The target is the nucleoid-associated protein HNR22_001731 from Micromonosporaceae, or possibly one domain of it.

Target sequence: MSDLDRMLEQAQAVQEQMAAMRDRLSATEVTGTAANGAVRVSMTAAGTFTAVHLNPNLFTDTDPEEMEELMLTALQDAGAQLREMTERRMGSLNEIFQSIQQ

Starting minibinder: NNNGTEGLSPEEKAKLLSDMLALPAYYNMFQYVVKLFAKVIKRKKLKEIEDAMKKISKIIEVIESEDVDSELADAILAYFKSAYEYLKKEKASL

This is the structural model for those sequences.
Amino acid sequence: MSDLDRMLEQAQAVQEQMAAMRDRLSATEVTGTAANGAVRVSMTAAGTFTAVHLNPNLFTDTDPEEMEELMLTALQDAGAQLREMTERRMGSLNEIFQSIQQ
Amino acid sequence: NNNGTEGLSPEEKAKLLSDMLALPAYYNMFQYVVKLFAKVIKRKKLKEIEDAMKKISKIIEVIESEDVDSELADAILAYFKSAYEYLKKEKASL
Repeated sequence: MSDLDRMLEQAQAVQEQMAAMRDRLSATEVTGTAANGAVRVSMTAAGTFTAVHLNPNLFTDTDPEEMEELMLTALQDAGAQLREMTERRMGSLNEIFQSIQQ
Repeated sequence: NNNGTEGLSPEEKAKLLSDMLALPAYYNMFQYVVKLFAKVIKRKKLKEIEDAMKKISKIIEVIESEDVDSELADAILAYFKSAYEYLKKEKASL
């Protein structure tokens, strides 16, 4: 087996591992909450919303404006979890990589 | 606590997500090295080979310095190290 053939196999292995990690990322969820978990919104790390849970008591104890505020809080919590991790991790790697590309 | 969707502690979940969110950066590094290698082995210019070896070596150091426990990182490093060694042999033949 030539060195180039071996490297082709290694590149194919990389592509397979990237696909597997992408699948795990799109299946991995975070949940944002409000009102001690009475409102929960789930989204994947890839940015797809997958579930909303509203405690039934909200429908008798919460007016529409309060419900809107709780939903926004839960959405912001979910987004902030993903955004904070992404920006911290990606920013430093991308800066180093851009400097290497010169 | 996350409604039991993964069964991981908050710290374990945060690390898993952090490692997975590095995927686009690893993809970009991989594609860059693949294209750089293909260009350099086609052109066979000594200076370009030396420059590519420096860049690949720096990228390897970056990935090795990361606290990532993944089969992806292992696979990428194996490819990059093979590319580096291939260029080293090509340089010696020029």

The site is mostly helical. Binder helices 1 and 3 meet a methionine-rich stretch of the target running from D3 to L25, while helices 1 and 2 meet another from M85 to Q101. Target R22, R24 and R89 add positive charge to this largely hydrophobic surface.

Every structure and outcome here is computed, and none is measured. Each trial is compared with the template, the best design so far. Residues belong to the binder unless marked as the target's.

## Trial 1

Problem: What does E6L + L17A + M20L do?

Solution: It is expected to make little difference. In helix 1, the smaller A17 keeps target M85 but loses T28, while L20 trades target R24 for A45 and T86. Loop residue L6 reaches target E29. Gains and losses may cancel, and the template stays.

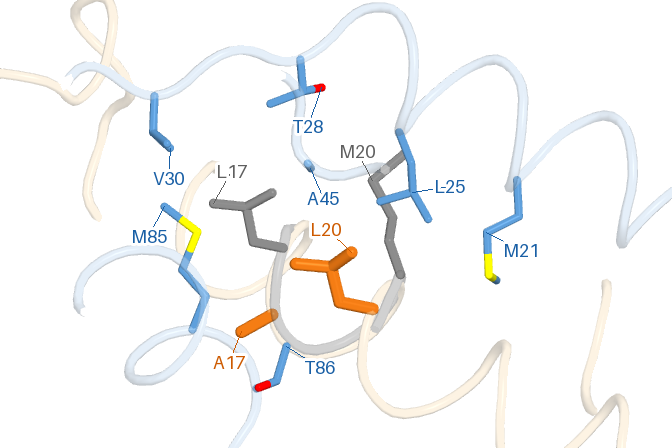
M20L and L17A near target L25, T28 and M85, with old side chains gray, new ones orange and target residues blue. Only one of the repeated predictions is pictured each time, with dashes for its possible hydrogen bonds; the discussion ignores those that don't recur across predictions.

## Trial 2

Problem: How does N3F + K55R fare?

Solution: Predicted binding is about the same, so neither is kept. Loop residue F3 finds target A27. In helix 2, arginine preserves the positive charge at 55, and its hydrogen bond moves from the backbone of target Q101 to that of I100, apparently an even exchange.

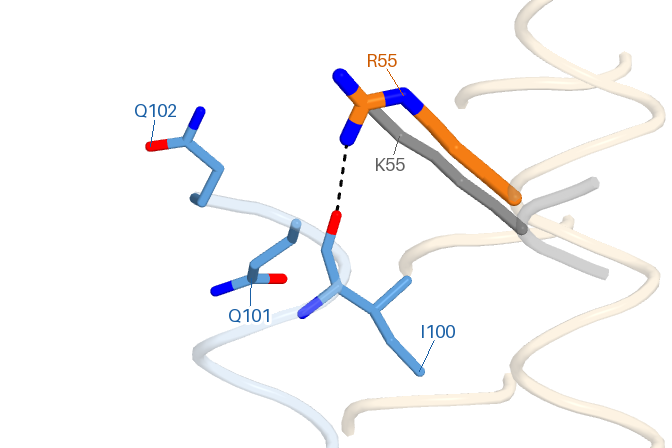
K55R beside target I100, Q101 and Q102.

## Trial 3

Problem: What follows from L16E + F30Y in helix 1?

Solution: The pair is expected to help. L16 has no steady partner, whereas E16 forms a salt bridge with target R24. Y30 keeps target V14 but has less contact with A11, Q15 and M18 than F30 does. Elsewhere, S18 gains a hydrogen bond to target R89. The new polar contacts may explain the gain, and both substitutions enter the template.

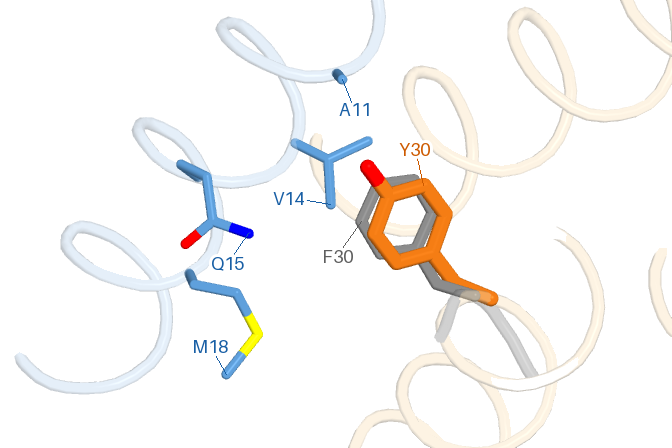
F30Y among target A11, V14, Q15 and M18.

## Trial 4

Problem: What is the effect of M20E + P24E + A78E?

Solution: These substitutions are expected to help, and all are carried forward. E20 keeps methionine's contacts with target R24 and L25, adding a salt bridge to R24 and a hydrogen bond to T28. E24 stays against target M90 and pairs with R22. In helix 3, E78 lies against target Q10. Glutamate plausibly suits helix 1 because its carbon stem can touch hydrophobic neighbors while its tip meets an arginine.

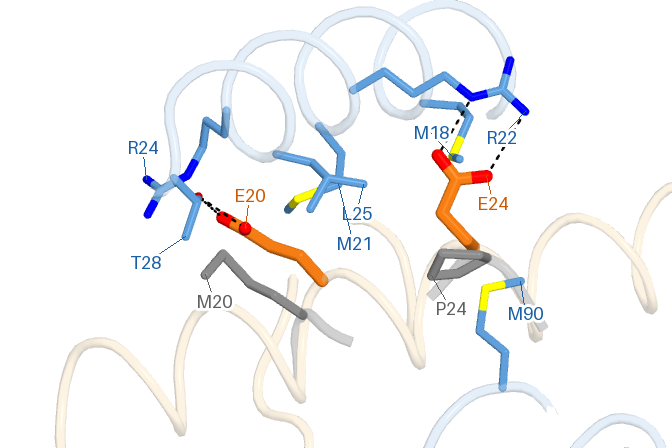
M20E and P24E with target R22, R24, L25, T28 and M90.

## Trial 5

Problem: How does D19N + L23A + L72I compare?

Solution: It is expected to hurt, and the template stands. Position 19 still only grazes target R89, A23 still meets target M21, and I72 in helix 3 keeps target Q17, M18 and M21. E24 loses target L25, but the contacts explain little. Lost charge at 19 or lost bulk at 23 could contribute.

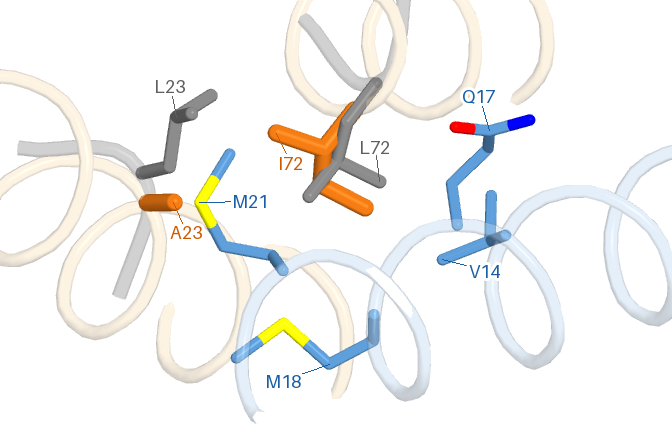
L72I and L23A near target Q17, M18 and M21.

## Trial 6

Problem: What happens with Y27I + M29F in helix 1?

Solution: The pair is expected to hurt badly and is dropped. Y27 spans target V14 and M18, while I27 shifts to M18 and M21. F29 meets target F97, as methionine does. Nearby, L21 loses target T86 and Y30 loses target A11, suggesting that the new shapes seat the helix less well.

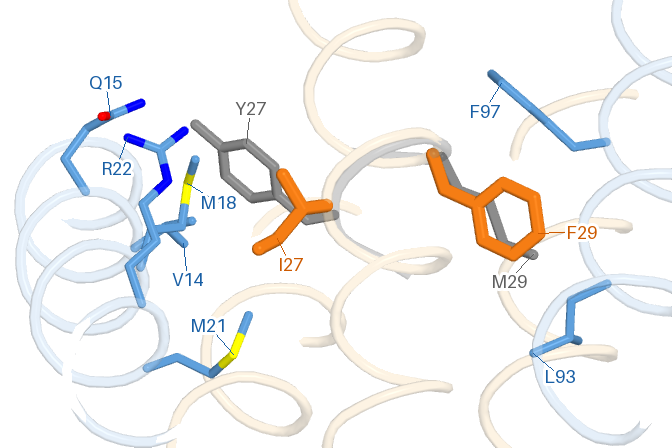
Y27I and M29F with target V14, M18, M21 and F97.

## Trial 7

Problem: What does E16D + D19N + I76V do?

Solution: Expect it to hurt considerably. E16 by now only brushes target T28, and the shorter D16 has no steady partner. N19 remains at the fringe of target R89, and V76 in helix 3 still meets target V14. E20 loses target R24 and E24 loses target L25, so the fit may loosen, though the cause is unclear. Nothing is kept.

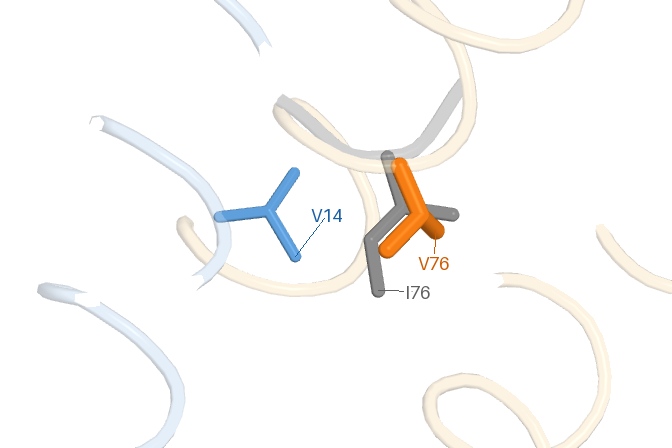
I76V facing target V14.

## Trial 8

Problem: How does E16D + S70L + I76E fare?

Solution: It is expected to hurt greatly, leaving the template unchanged. D16 makes only glancing contact, and loop residue L70 gains target M21. E76 puts a charge against hydrophobic target V14, where shedding water is probably costly. E20 also loses target M21 and R24.

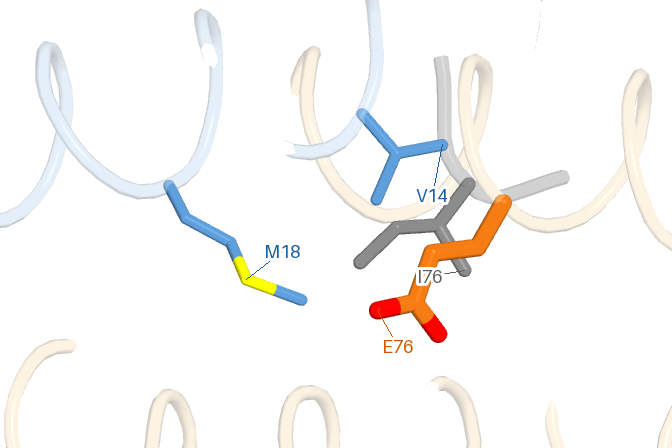
I76E near target V14 and M18.

## Trial 9

Problem: What follows from Y27F + M29I + Y86L?

Solution: The set is expected to hurt severely and is discarded. In the template, Y27 meets target V14 and M18, M29 meets target F97, and Y86 in helix 3 covers target D3 and L4. The variant cannot be placed reliably on the target, so its contacts offer no explanation.

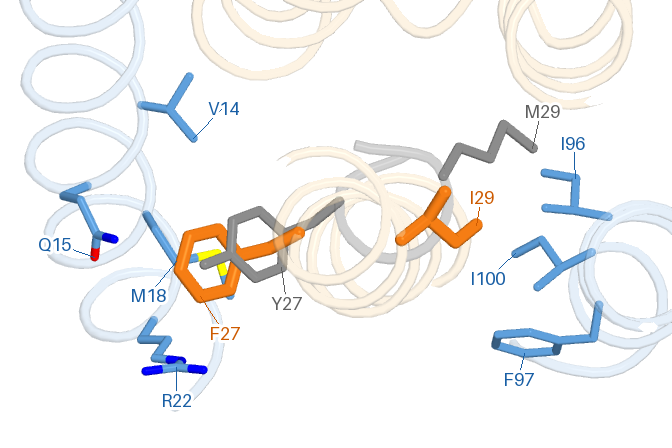
Y27F and M29I with target V14, M18 and F97.

## Trial 10

Problem: What is the effect of K13Q + Y26F + A75L?

Solution: This combination is expected to help and becomes the template. In helix 3, A75 touches target V14, while the larger L75 also reaches A13 and Q17. In helix 1, Q13 skims target T28 and E29, and F26, like tyrosine, hardly reaches target L93. L72 gains target V14, and M29 gains target L93. Fuller hydrophobic packing is a plausible reason, though no substitution is tested alone.

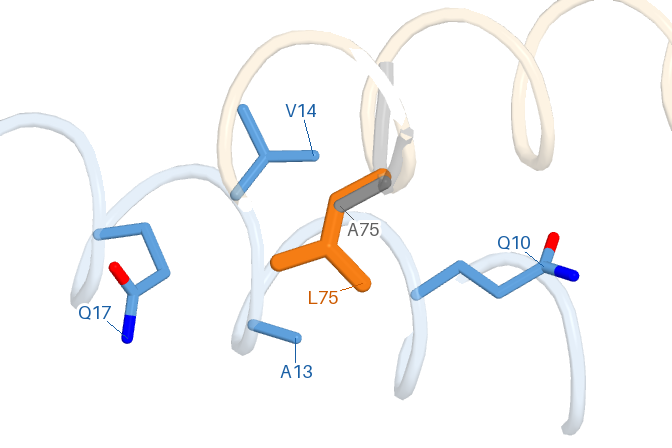
A75L against target A13, V14 and Q17.

## Trial 11

Problem: How does F26W + K55R + E66R compare?

Solution: It is expected to hurt a great deal and is not kept. W26 reaches target M90, and R55 again bonds to the backbone of target I100. In helix 2, reversing the charge at 66 removes the salt bridge to target R89, and S18 loses its hydrogen bonds to that arginine too. Disruption around target R89 is the likeliest cause.

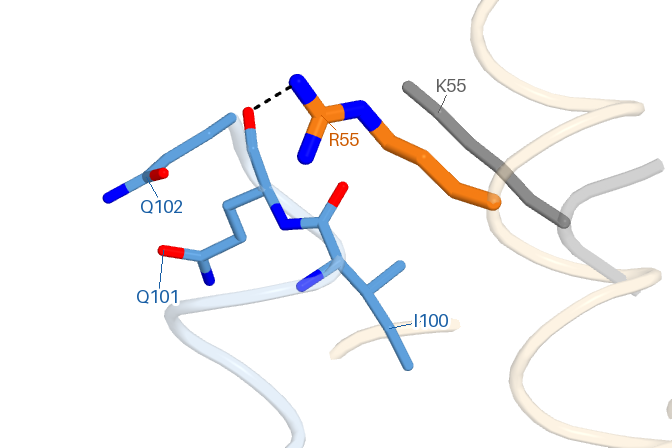
K55R with target I100, Q101 and Q102.

## Trial 12

Problem: What happens with L23Y + V62M + A83L?

Solution: These larger side chains are expected to hurt badly. Y23 spreads from target M21 to M18, R22 and L25. M62 in helix 2 adds target F97 to I96, and L83 in helix 3 presses against target M7. Yet L17 loses target L82 and E20 loses target L25, so the bulk may displace existing contacts. The template stays.

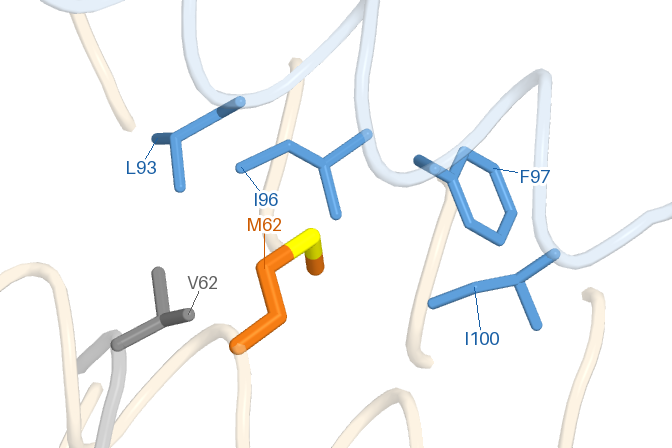
V62M near target I96 and F97.

## Trial 13

Problem: What does L17K + L75I + I76M do?

Solution: Expect it to hurt greatly, so none is kept. L17 lies against target T28, L82 and M85, whereas K17 only grazes T28, probably because charge suits this hydrophobic patch poorly. I75 keeps target V14 but loses A13 and Q17. M76 adds target M18, which apparently does not compensate.

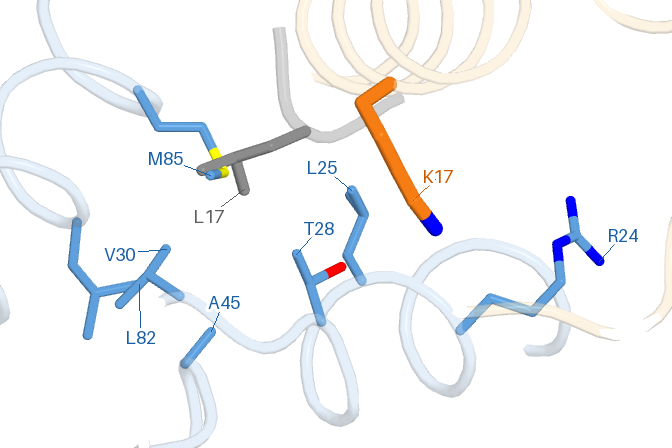
L17K near target T28, L82 and M85.

## Trial 14

Problem: How does L21K + Y32W + K55R fare?

Solution: It is expected to hurt considerably and is dropped. In helix 1, L21 nestles among target M85, T86, R89 and M90, while K21 keeps only T86. W32 preserves contact with target F97 and Q101, and R55 bonds to the target backbone from I100 to Q102. Since trial 2 tolerates K55R, suspicion falls mainly on placing lysine among methionines and an arginine.

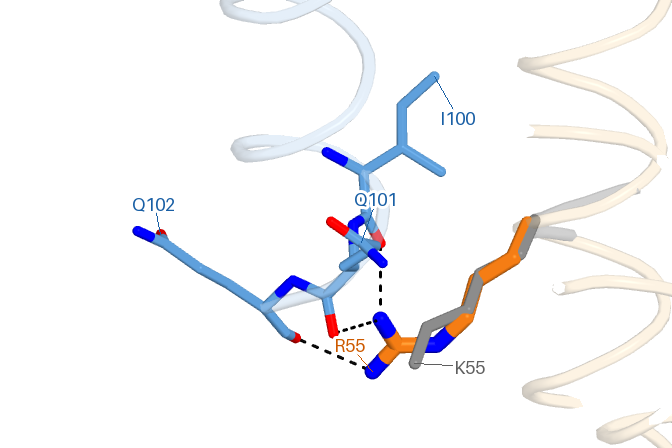
K55R alongside target I100, Q101 and Q102.

## Trial 15

Problem: What follows from M29E + I76V?

Solution: The pair is expected to hurt severely, and the template holds. E29 loses target L93 and brings a charge against target F97, while V76 offers target V14 a smaller side chain. S18 also loses its bonds to target R89. Either substitution could weaken hydrophobic packing.

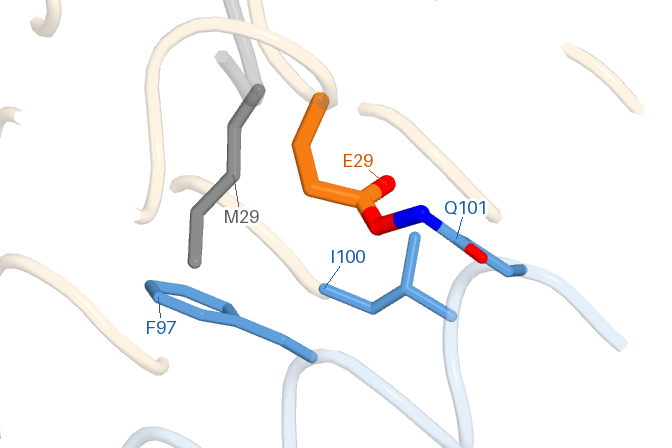
M29E near target F97, with the old binder laid onto the new pose.

## Trial 16

Problem: What is the effect of A22V + E66N + A83L?

Solution: This set is expected to hurt badly and is not kept. V22 in helix 1 adds target L93 to R89, and L83 again meets target M7. Neutral N66 exchanges the salt bridge to target R89 for a backbone hydrogen bond. D19 pairs with that arginine instead, but L21 loses target M90. As in trial 11, losing E66 may matter, although crowding could too.

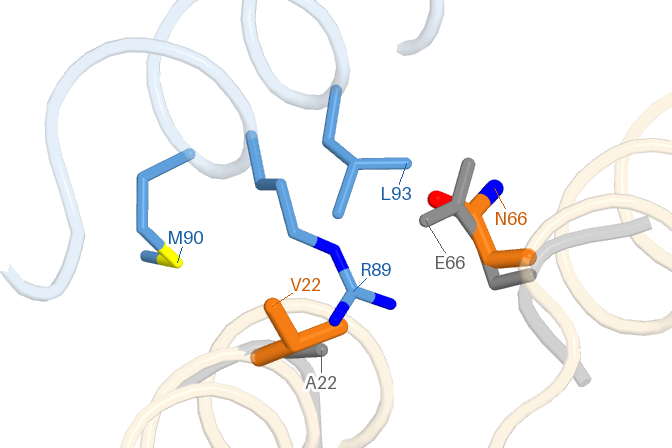
A22V and E66N with target R89, M90 and L93.

## What this target wants

The best design comes from trial 10 and is predicted to bind far better than the start, with a confidently modelled interface. It carries K13Q + L16E + M20E + P24E + Y26F + F30Y + A75L + A78E.

Final sequence: NNNGTEGLSPEEQAKELSDELALEAFYNMYQYVVKLFAKVIKRKKLKEIEDAMKKISKIIEVIESEDVDSELADLILEYFKSAYEYLKKEKASL

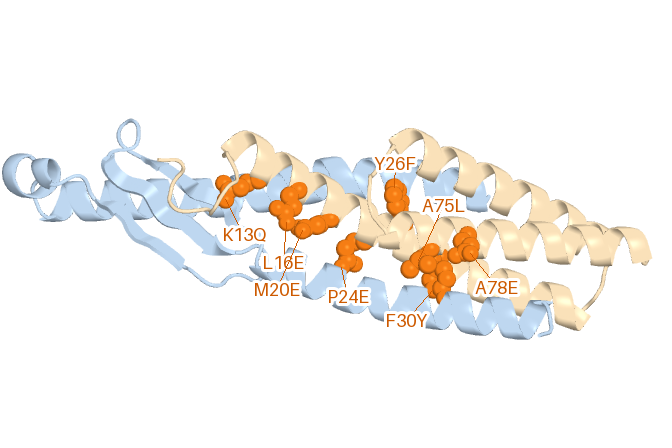
The final complex, with the target pale blue, the binder pale orange and side chains that differ from the start as orange spheres.

The predictions favor hydrophobic side chains along both target helices: L17 and L21 around target M85, M29 against target L93 and F97, and Y27, L72, L75 and I76 around target V14. F37, Y79 and Y86 cover the target's N-terminal end, while Y32, I59 and V62 cover its C-terminal end.

Near the arginines, they favor glutamate: E20 beside target R24, E24 paired with target R22, and E66 paired with target R89, which also hydrogen-bonds to S18.

They disfavor charge at 17, 21, 29 and 76, the loss of E66, reshaping 27 and 29 together, and combined extra bulk at 23, 62 and 83. Because every trial changes several positions, these preferences are inferences from combinations.